The starting design is a 63-residue minibinder against an A-factor biosynthesis hotdog domain-containing protein from Mycobacteriales.

Target sequence: MSAEVVAEKMRGEAVVGLTLEMTAYIEGRAAARETMAYQWMPAEVWARIRHRGRNSLGLPDAHGIPDLVPVARMRPGAVGRHNPRNAILANPVHDAHGEISALTVIDTNHPSLFDHALDHVPGMLQFEAARQIAMAAANASLGLDTNRMVMHQLEIAFEDFGEFELETIARAVAEPDPKEDGAVIAVIRITQGDKAIASGRVHLRVMPVDIWTMVQ

Starting binder sequence: GKYDLPDGEVEVKGRKITVTLKEPAEDVVEAVIRANSILLSFLSGNPELPKIKFEQLEPEKSN

In silico complex, binder last:
């Protein structure tokens, strides 16, 4: 992956944030693009924000990642994965209004989703949950084969902190894309109780053959 | 400079950051997630992302 700083956020002479344009290469070929903007803040400011947010939920200040109860995961193929550890959804529910929802499995030992100490649900975990629930919704609502799906776009906005003590539910409504045959748009929400912690859209394409036989 | 981390290597050269994974990923999405996670771990602070936009490129000649 090659990331280029295209903007910096400054406070006086200090850099306090970056905007990155990113390109992923597989065997020398550009395979994906991504844009991210992020910033950092003094530890004291961070602690105050985290305390206020957790206190409003009746939670004590965070002291690391609590012990989480393991749950049985969905089959990896059902969410567009091969490695069972990368299947991060459990207990899917299809409601009468066409929404598919599932519990997001918090695997604190996952090498890429928990690559550093966090006191809240990682954004990359939510990114992957959005992709997986979109594929599950396309299968459940439209009868589409997840082994033929490719996510060609994702947009996700992180609207609030996810707390480990609360269940993290990924939710999707999937419909055919009216502008493209063989494409699906899934509207995504990630919730803890009545609070949306992230929202977005996933765009899927259905390929003519199984993607695992096409992959180089 | 170059930095060797458990899951990958980070190279910083001017305004360019290169993350190289040490282990193969299942697909491009997993590779991006792993590289993003390495990058966020490398960049200290509070890396809360307000928004991410991702696009997978459709290679007409790479098959």
């Amino acid at each position: 992956m090659s990331a280029e700083v295209v903007a910096e956020k400054m406070r006086g002479e200090a850099v306090v944030g970056l905007t990155l344009e990113m390109t992923a290469y597989i065997e020398g070929r550009a395979a994906a693009r991504e844009t991210m903007a992020y910033q950092w803040m003094p530890a004291e400011v961070w602690a105050r924000i985290r305390h206020r947010g957790r206190n409003s939920l009746g939670l004590p200040d965070a002291h690391g990642i609590p012990d989480l109860v393991p749950v049985a995961r969905m089959r990896p193929g059902a969410v567009g994965r091969h490695n069972p550890r990368n299947a991060i959804l459990a207990n899917p529910v299809h409601d009468a209004h066409g929404e598919i929802s599932a519990l997001t499995v918090i695997d604190t030992n996952h090498p890429s989703l928990f690559d550093h100490a966090l006191d809240h649900v990682p954004g990359m975990l939510q990114f992957e949950a959005a992709r997986q629930i979109a594929m599950a919704a396309a299968n459940a609502s439209l009868g589409l084969d997840t082994n033929r799906m490719v996510m060609h776009q994702l947009e996700i906005a992180f609207e609030d902190f996810g707390e480990f003590e609360l269940e993290t539910i990924a939710r999707a409504v999937a419909e055919p894309d009216p502008k493209e045959d063989g494409a699906v748009i899934a509207v995504i929400r990630i919730t803890q109780g009545d609070k949306a912690i992230a929202s977005g859209r996933v765009h899927l394409r259905v390929m003519p053959v199984d993607i695992w036989t096409m992959v180089q | 400079g170059k930095y060797d981390l458990p899951d990958g290597e980070v190279e910083v050269k001017g305004r360019k950051i290169t993350v190289t994974l040490k282990e193969p990923a299942e697909d491009v999405v997993e590779a991006v997630i792993r590289a993003n996670s390495i990058l966020l771990s490398f960049l200290s602070g509070n890396p809360e992302l307000p928004k991410i936009k991702f696009e997978q490129l459709e290679p007409e000649k790479s098959n």

All structures and binding outcomes here are computed, and none has been measured.

The binder's helix lays V29 against target R131 and M151, and I33 against target M124, F127 and E128. Its last strand pairs backbone to backbone with target H152, L154, I156 and F158 on one side and target R33 and T35 on the other, while binder I52 and F54 pack on target F127. Binder R15, I17 and V19 pair with the target's N-terminal strand, and binder E26 and D27 form salt bridges with target R81. This design is the first running best, and substitutions always refer to the binder.

## Design 1: N36W and Q56V

Together, N36W and Q56V are expected to reduce affinity. In the running best, helix residue N36 hydrogen bonds to target E34 and packs on target M36 and M124, while strand residue Q56 pairs with target H152. The variant cannot be placed reliably. Tryptophan may be too bulky for the site, but the two effects cannot be separated.

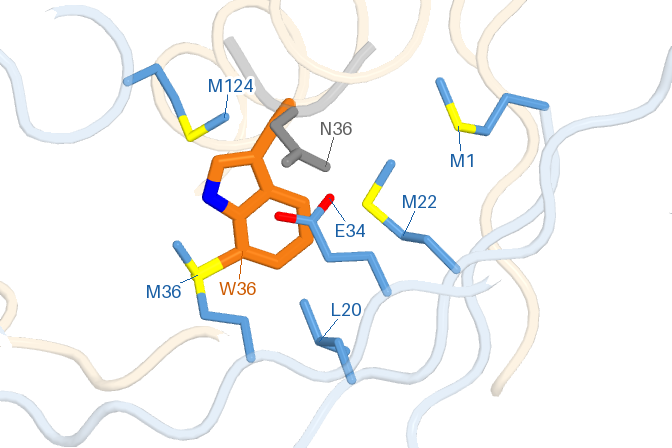
N36W near target E34, M36 and M124, with the old side chain in gray, the new one in orange and target residues in blue. Each close-up shows one of several predicted models, with close polar atoms joined by dashes; the text goes by what most predictions agree on, which may be fewer bonds.

## Design 2: N36F and L49Y

The combination of N36F and L49Y is expected to reduce affinity. F36 keeps the packing on target M36 and M124 and adds M22, but cannot hydrogen bond to target E34. On the strand, Y49 keeps target F158, trades Y38 for M36 and hydrogen bonds to the backbone of target G123. Binder I52 loses its packing on target M36 and I156, so crowding by the new rings may contribute.

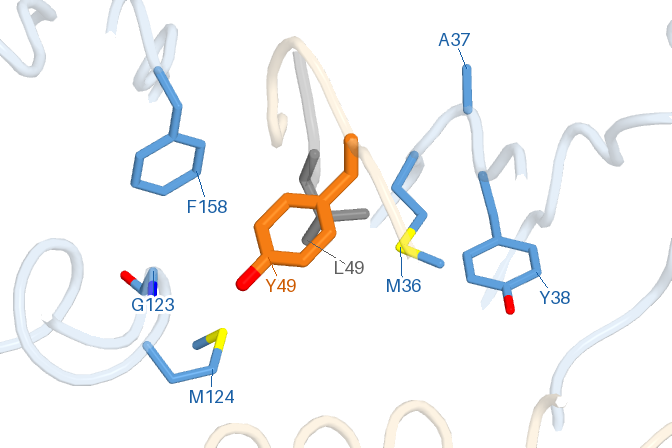
L49Y among target M36, Y38, G123 and F158.

## Design 3: I52R

I52R alone is expected to reduce affinity. The isoleucine sits among target E34, M36, F127, I156 and F158, and with arginine the binding mode becomes uncertain. Burying a long, charged side chain in this mostly hydrophobic pocket probably costs more than the nearby glutamate can repay.

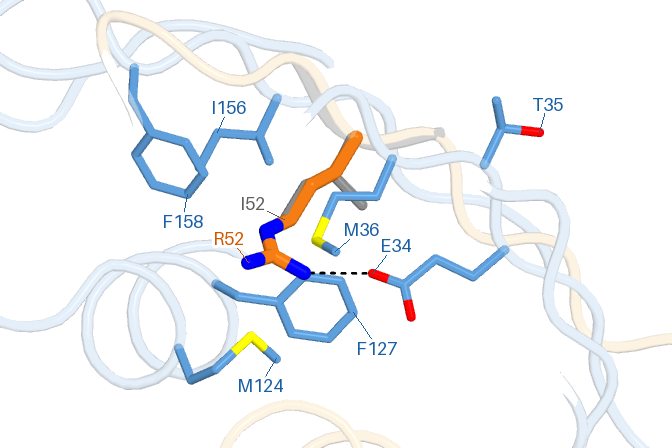
I52R beside target E34, M36, F127, I156 and F158.

## Design 4: R15V and A35L

Introducing R15V with A35L is expected to reduce affinity. Loop residue R15 hydrogen bonds to target V5 and forms a salt bridge with target E8, while helix residue A35 touches target M1. No dependable complex emerges. Valine cannot make the salt bridge and leucine needs more room than alanine, so either could be responsible.

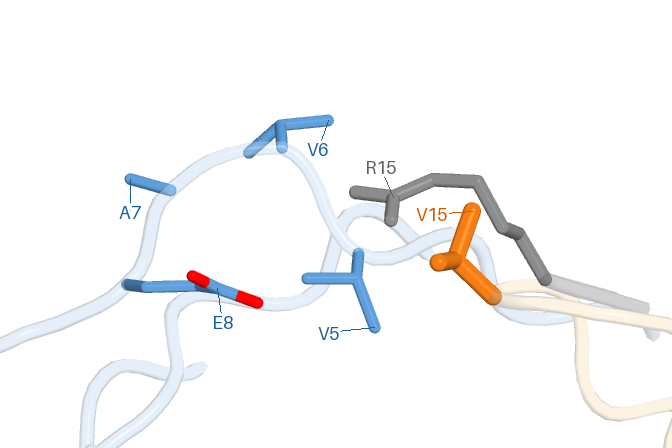
R15V next to target V5 and E8.

## Design 5: E26Y and F54E

E26Y paired with F54E is expected to reduce affinity sharply. E26 makes polar contacts with target R81, H82, N83 and N86, and F54 packs on target A32, F127, M151 and L154. The variant's placement is unresolved. Putting a carboxylate into the hydrophobic site of F54 is a plausible cause, though E26Y may contribute.

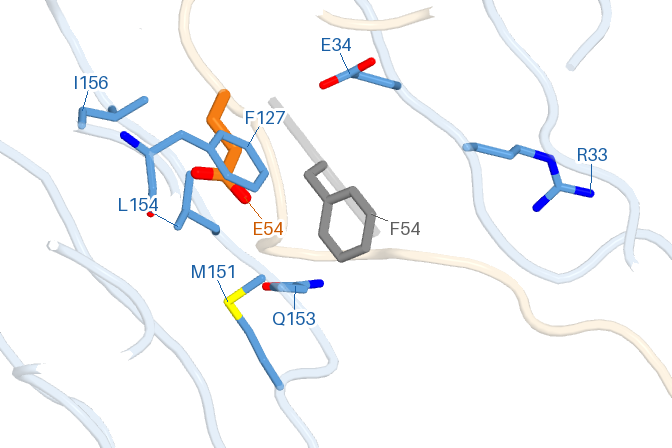
F54E near target F127, M151 and L154, with the variant laid onto the earlier design's pose.

## Design 6: E26D

With E26D, affinity is expected to stay about the same. The shorter aspartate gives up the contacts with target R81, H82, N83 and N86 and only grazes target V215. This polar network apparently adds little, perhaps because water competes for it. The running best keeps E26.

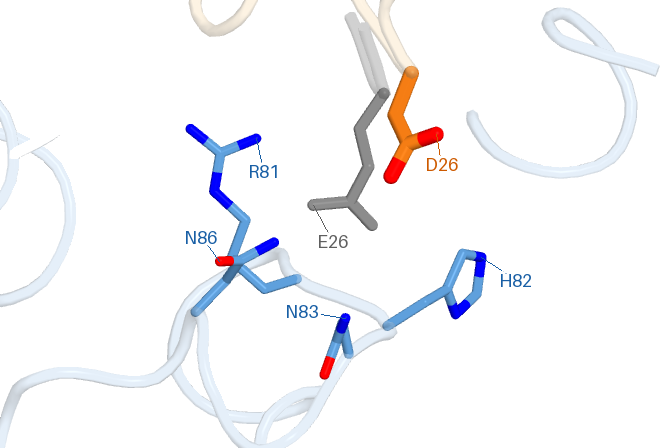
E26D beside target R81, H82, N83 and N86.

## Design 7: I33L and Q56S

I33L and Q56S together are expected to reduce affinity. I33 fits against target M124, F127 and E128, and Q56 lies on target H152. The variant finds no convincing position. Leucine's different branching may spoil the helix's fit, or serine may cover the histidine too poorly.

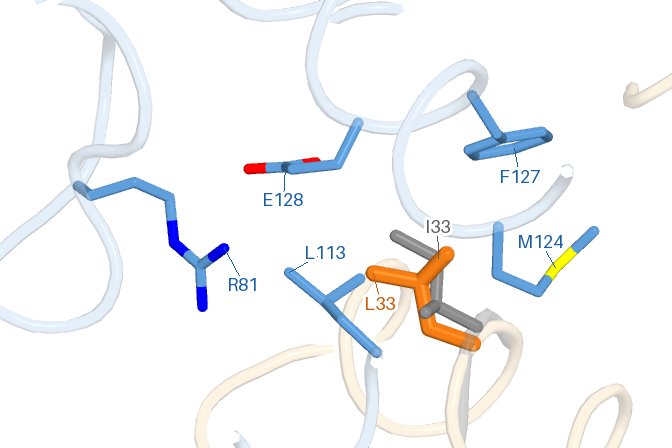
I33L near target M124, F127 and E128.

## Design 8: I17A

I17A is expected to leave affinity essentially unchanged. This strand position hydrogen bonds to target A3 through its backbone, and alanine does the same, which suggests the larger side chain is dispensable here. The substitution is not kept.

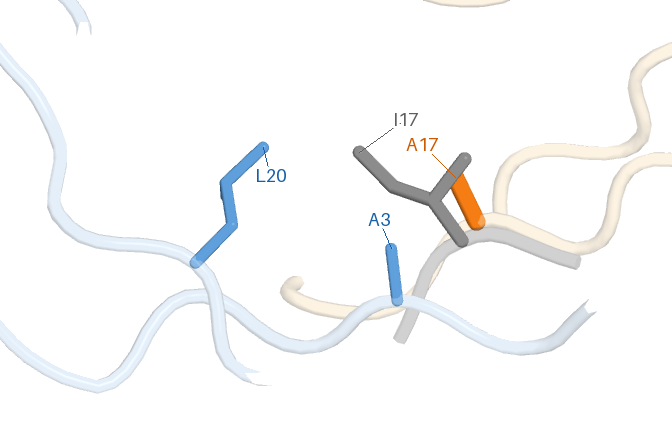
I17A near target A3 and L20.

## Design 9: N36T

N36T is expected to enhance affinity and becomes the running best. Like asparagine, threonine hydrogen bonds to target E34 and packs on target M36 and M124, so its contacts alone do not explain the gain. Elsewhere, binder P47 and F54 pick up target Y38 and Q153, respectively. A compact side chain with both a hydroxyl and a methyl group may suit this partly polar site, consistent with the poorer designs that put aromatic rings here.

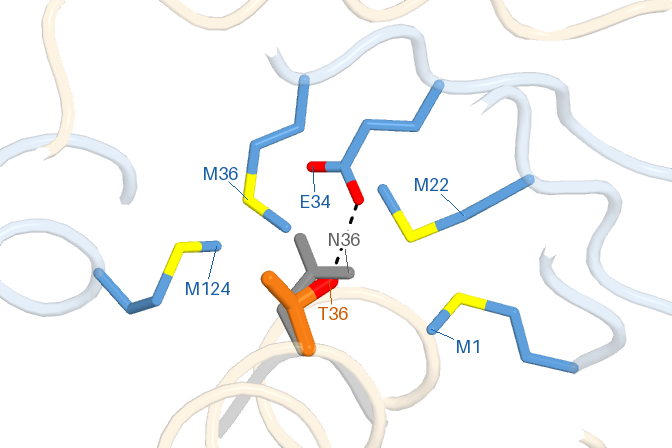
N36T among target E34, M36 and M124.

## Design 10: P50Q and L57I

Adding P50Q and L57I is expected to enhance affinity, and both enter the running best. Proline pairs with target F158 but has no backbone NH to donate. Q50 keeps that pairing, adds backbone hydrogen bonding with target A37, and packs on and hydrogen bonds to target Q39. I57 retains leucine's contacts with target A30, A31 and A32 and also touches R33. Fuller strand pairing is an attractive explanation, although neither substitution is tested alone.

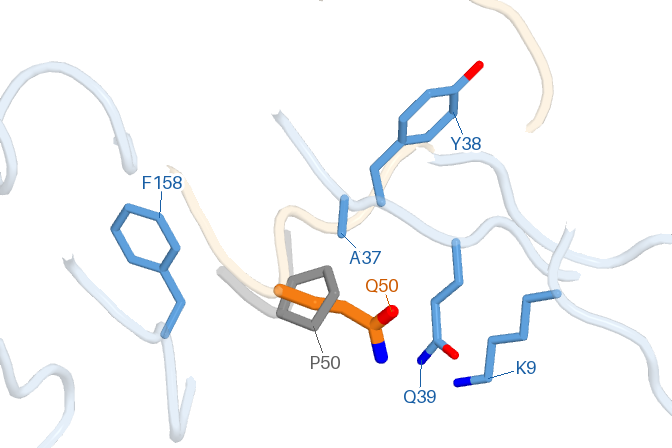
P50Q beside target A37, Q39 and F158.

## Design 11: I38V and L43K

Little change in affinity is expected from I38V with L43K. The backbone hydrogen bond from helix residue I38 to target D115 fades to a marginal contact. Loop residue L43 packs on target Y38, whereas lysine finds no lasting partner. Both contacts seem peripheral, and the running best stands.

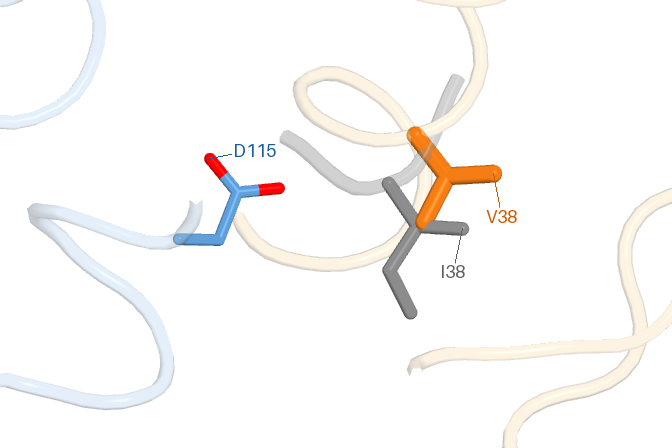
I38V next to target D115.

## Design 12: K51P

K51P is expected to reduce affinity. In the running best, K51 pairs through its backbone with target A37. Proline loses that bond and rests on target A157, while neighboring binder E48, L49 and Q50 each lose some packing. Its missing NH and rigid ring probably disturb the strand pairing.

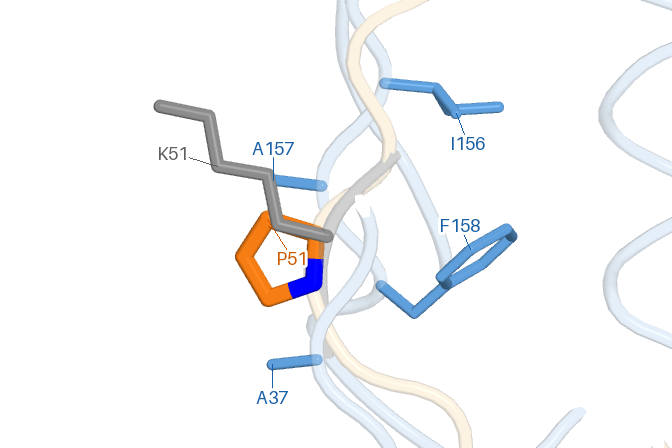
K51P near target A37 and A157.

## Design 13: D7L and T18H

With D7L and T18H, expected affinity holds roughly steady. Loop residue D7 lies near the like-charged target D115, and leucine replaces that arrangement with packing on target P111 and D115. H18, like threonine, only brushes target M1 and S2. Removing the apparent repulsion brings no clear benefit in this pair, and neither substitution is kept.

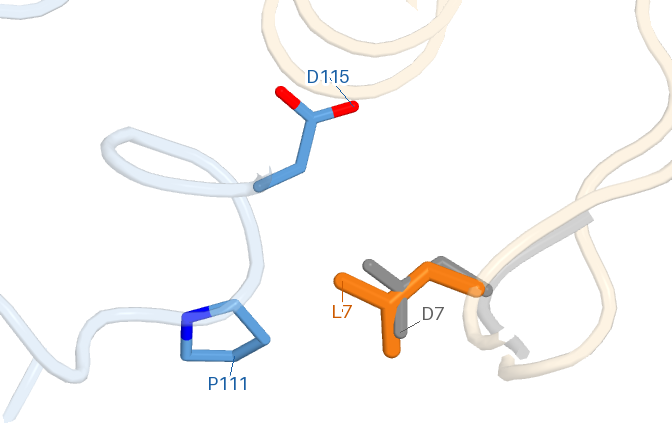
D7L beside target P111 and D115.

## Design 14: V29I and E48Q

V29I plus E48Q is expected to have little effect on affinity. I29 packs on target R131 and M151 as valine does. Q48 preserves the glutamate's hydrogen bonds with target Q39 and its packing on target F161, interactions that need no charge. The running best is unchanged.

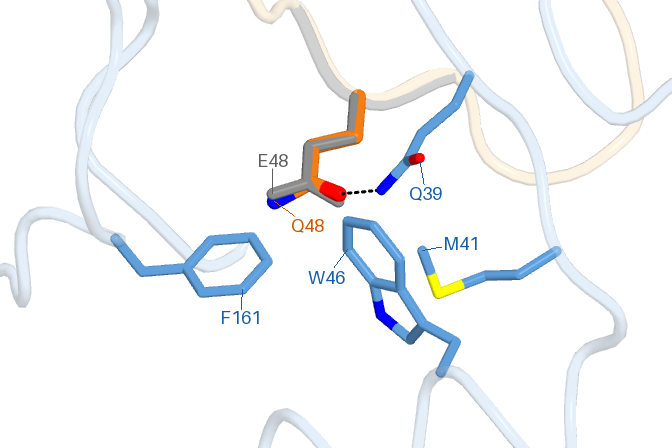
E48Q near target Q39 and F161.

## Design 15: P59L

A large reduction in affinity is expected from P59L. The proline, in the binder's tail, has no persistent target contact. With leucine the binder shifts: L59 packs on target E34 and F127 and pairs with target L154, taking over roles held by binder I52 and F54. Binder I52 now meets target Y38, and E48 loses its pairing with target Q39. The strand appears to slip out of register, so proline may help by discouraging a competing alignment.

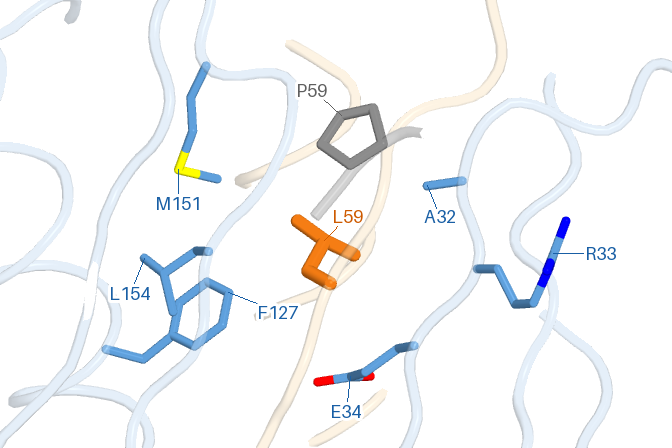
P59L near target E34, F127 and L154, with the old binder laid onto the new pose.

## Design 16: Q50D and E58R

Q50D with E58R is expected to leave affinity about level. D50 maintains the backbone pairing with target A37 and F158 and the hydrogen bond to target Q39, suggesting that glutamine itself is not essential. R58 loses the glutamate's salt bridge with target R205 at no evident net cost. Neither is carried forward.

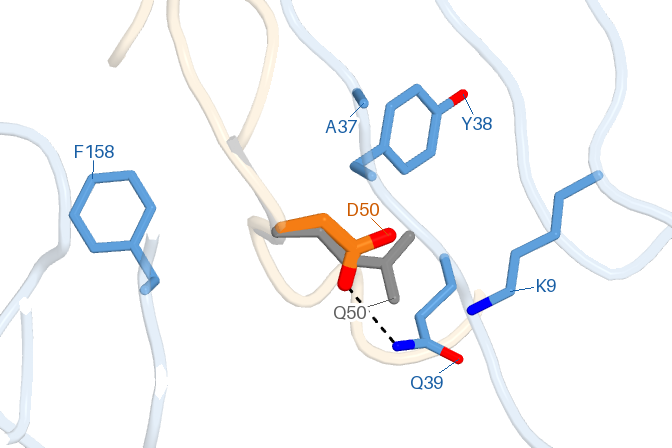
Q50D beside target A37, Y38, Q39 and F158.

## Design 17: Q56L and E60Y

Q56L and E60Y together are expected to enhance affinity, giving a new running best. L56 still pairs with and packs on target H152, although glutamine's hydrogen bond to the backbone of target M151 is gone. E60 has no regular partner, whereas Y60 packs on target M207 and M214. The salt bridges from binder E55 to target R33 and binder E58 to target R205 disappear. Aromatic packing on the methionines may outweigh these losses, but leucine could share the credit.

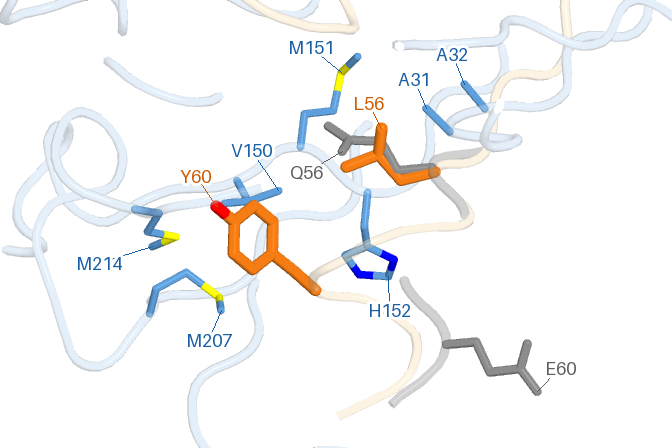
Q56L and E60Y near target M151, H152, M207 and M214.

## The final design

Design 17 is the overall best, carrying N36T, P50Q, Q56L, L57I and E60Y. Its interface is modelled with confidence, and its predicted affinity is far higher than the starting design's.

Final binder sequence: GKYDLPDGEVEVKGRKITVTLKEPAEDVVEAVIRATSILLSFLSGNPELQKIKFELIEPYKSN

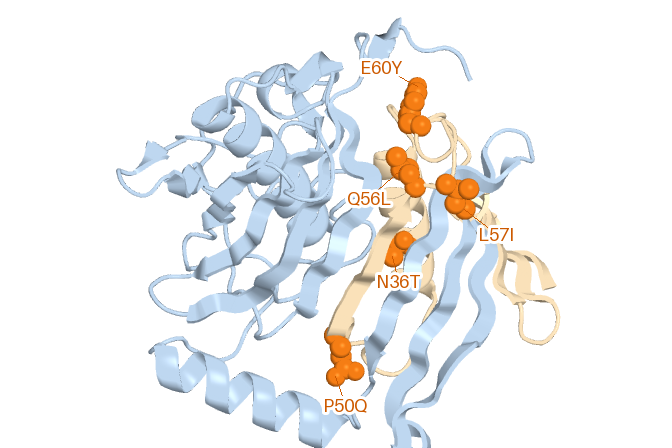
The final complex, with the target in pale blue, the binder in pale orange and side chains that differ from the start as orange spheres.

## What this target wants from a binder

The predictions favor a strand paired with the target on both edges, backed by a helix. Hydrophobic binder residues I33, I52 and F54 gather around target F127, with L49 nearby on target F158. Position 36 does best with a compact threonine that hydrogen bonds to target E34. Positions 50 and 51 appear to need a free backbone NH, and a polar side chain at 50 can reach target Q39. Toward the tail, the favored combination is L56 on target H152, I57 along target A30 to R33, and Y60 on target M207 and M214, though each arrived as part of a pair.

The predictions argue against arginine at binder position 52, proline at 51 and leucine in place of P59. With less certainty, because they come from paired substitutions, they also disfavor a charge at 54 and aromatic bulk at 36. The side chain at 17 and the charged contacts at 26 and 58 appear to matter much less than hydrophobic packing and a strand held in register.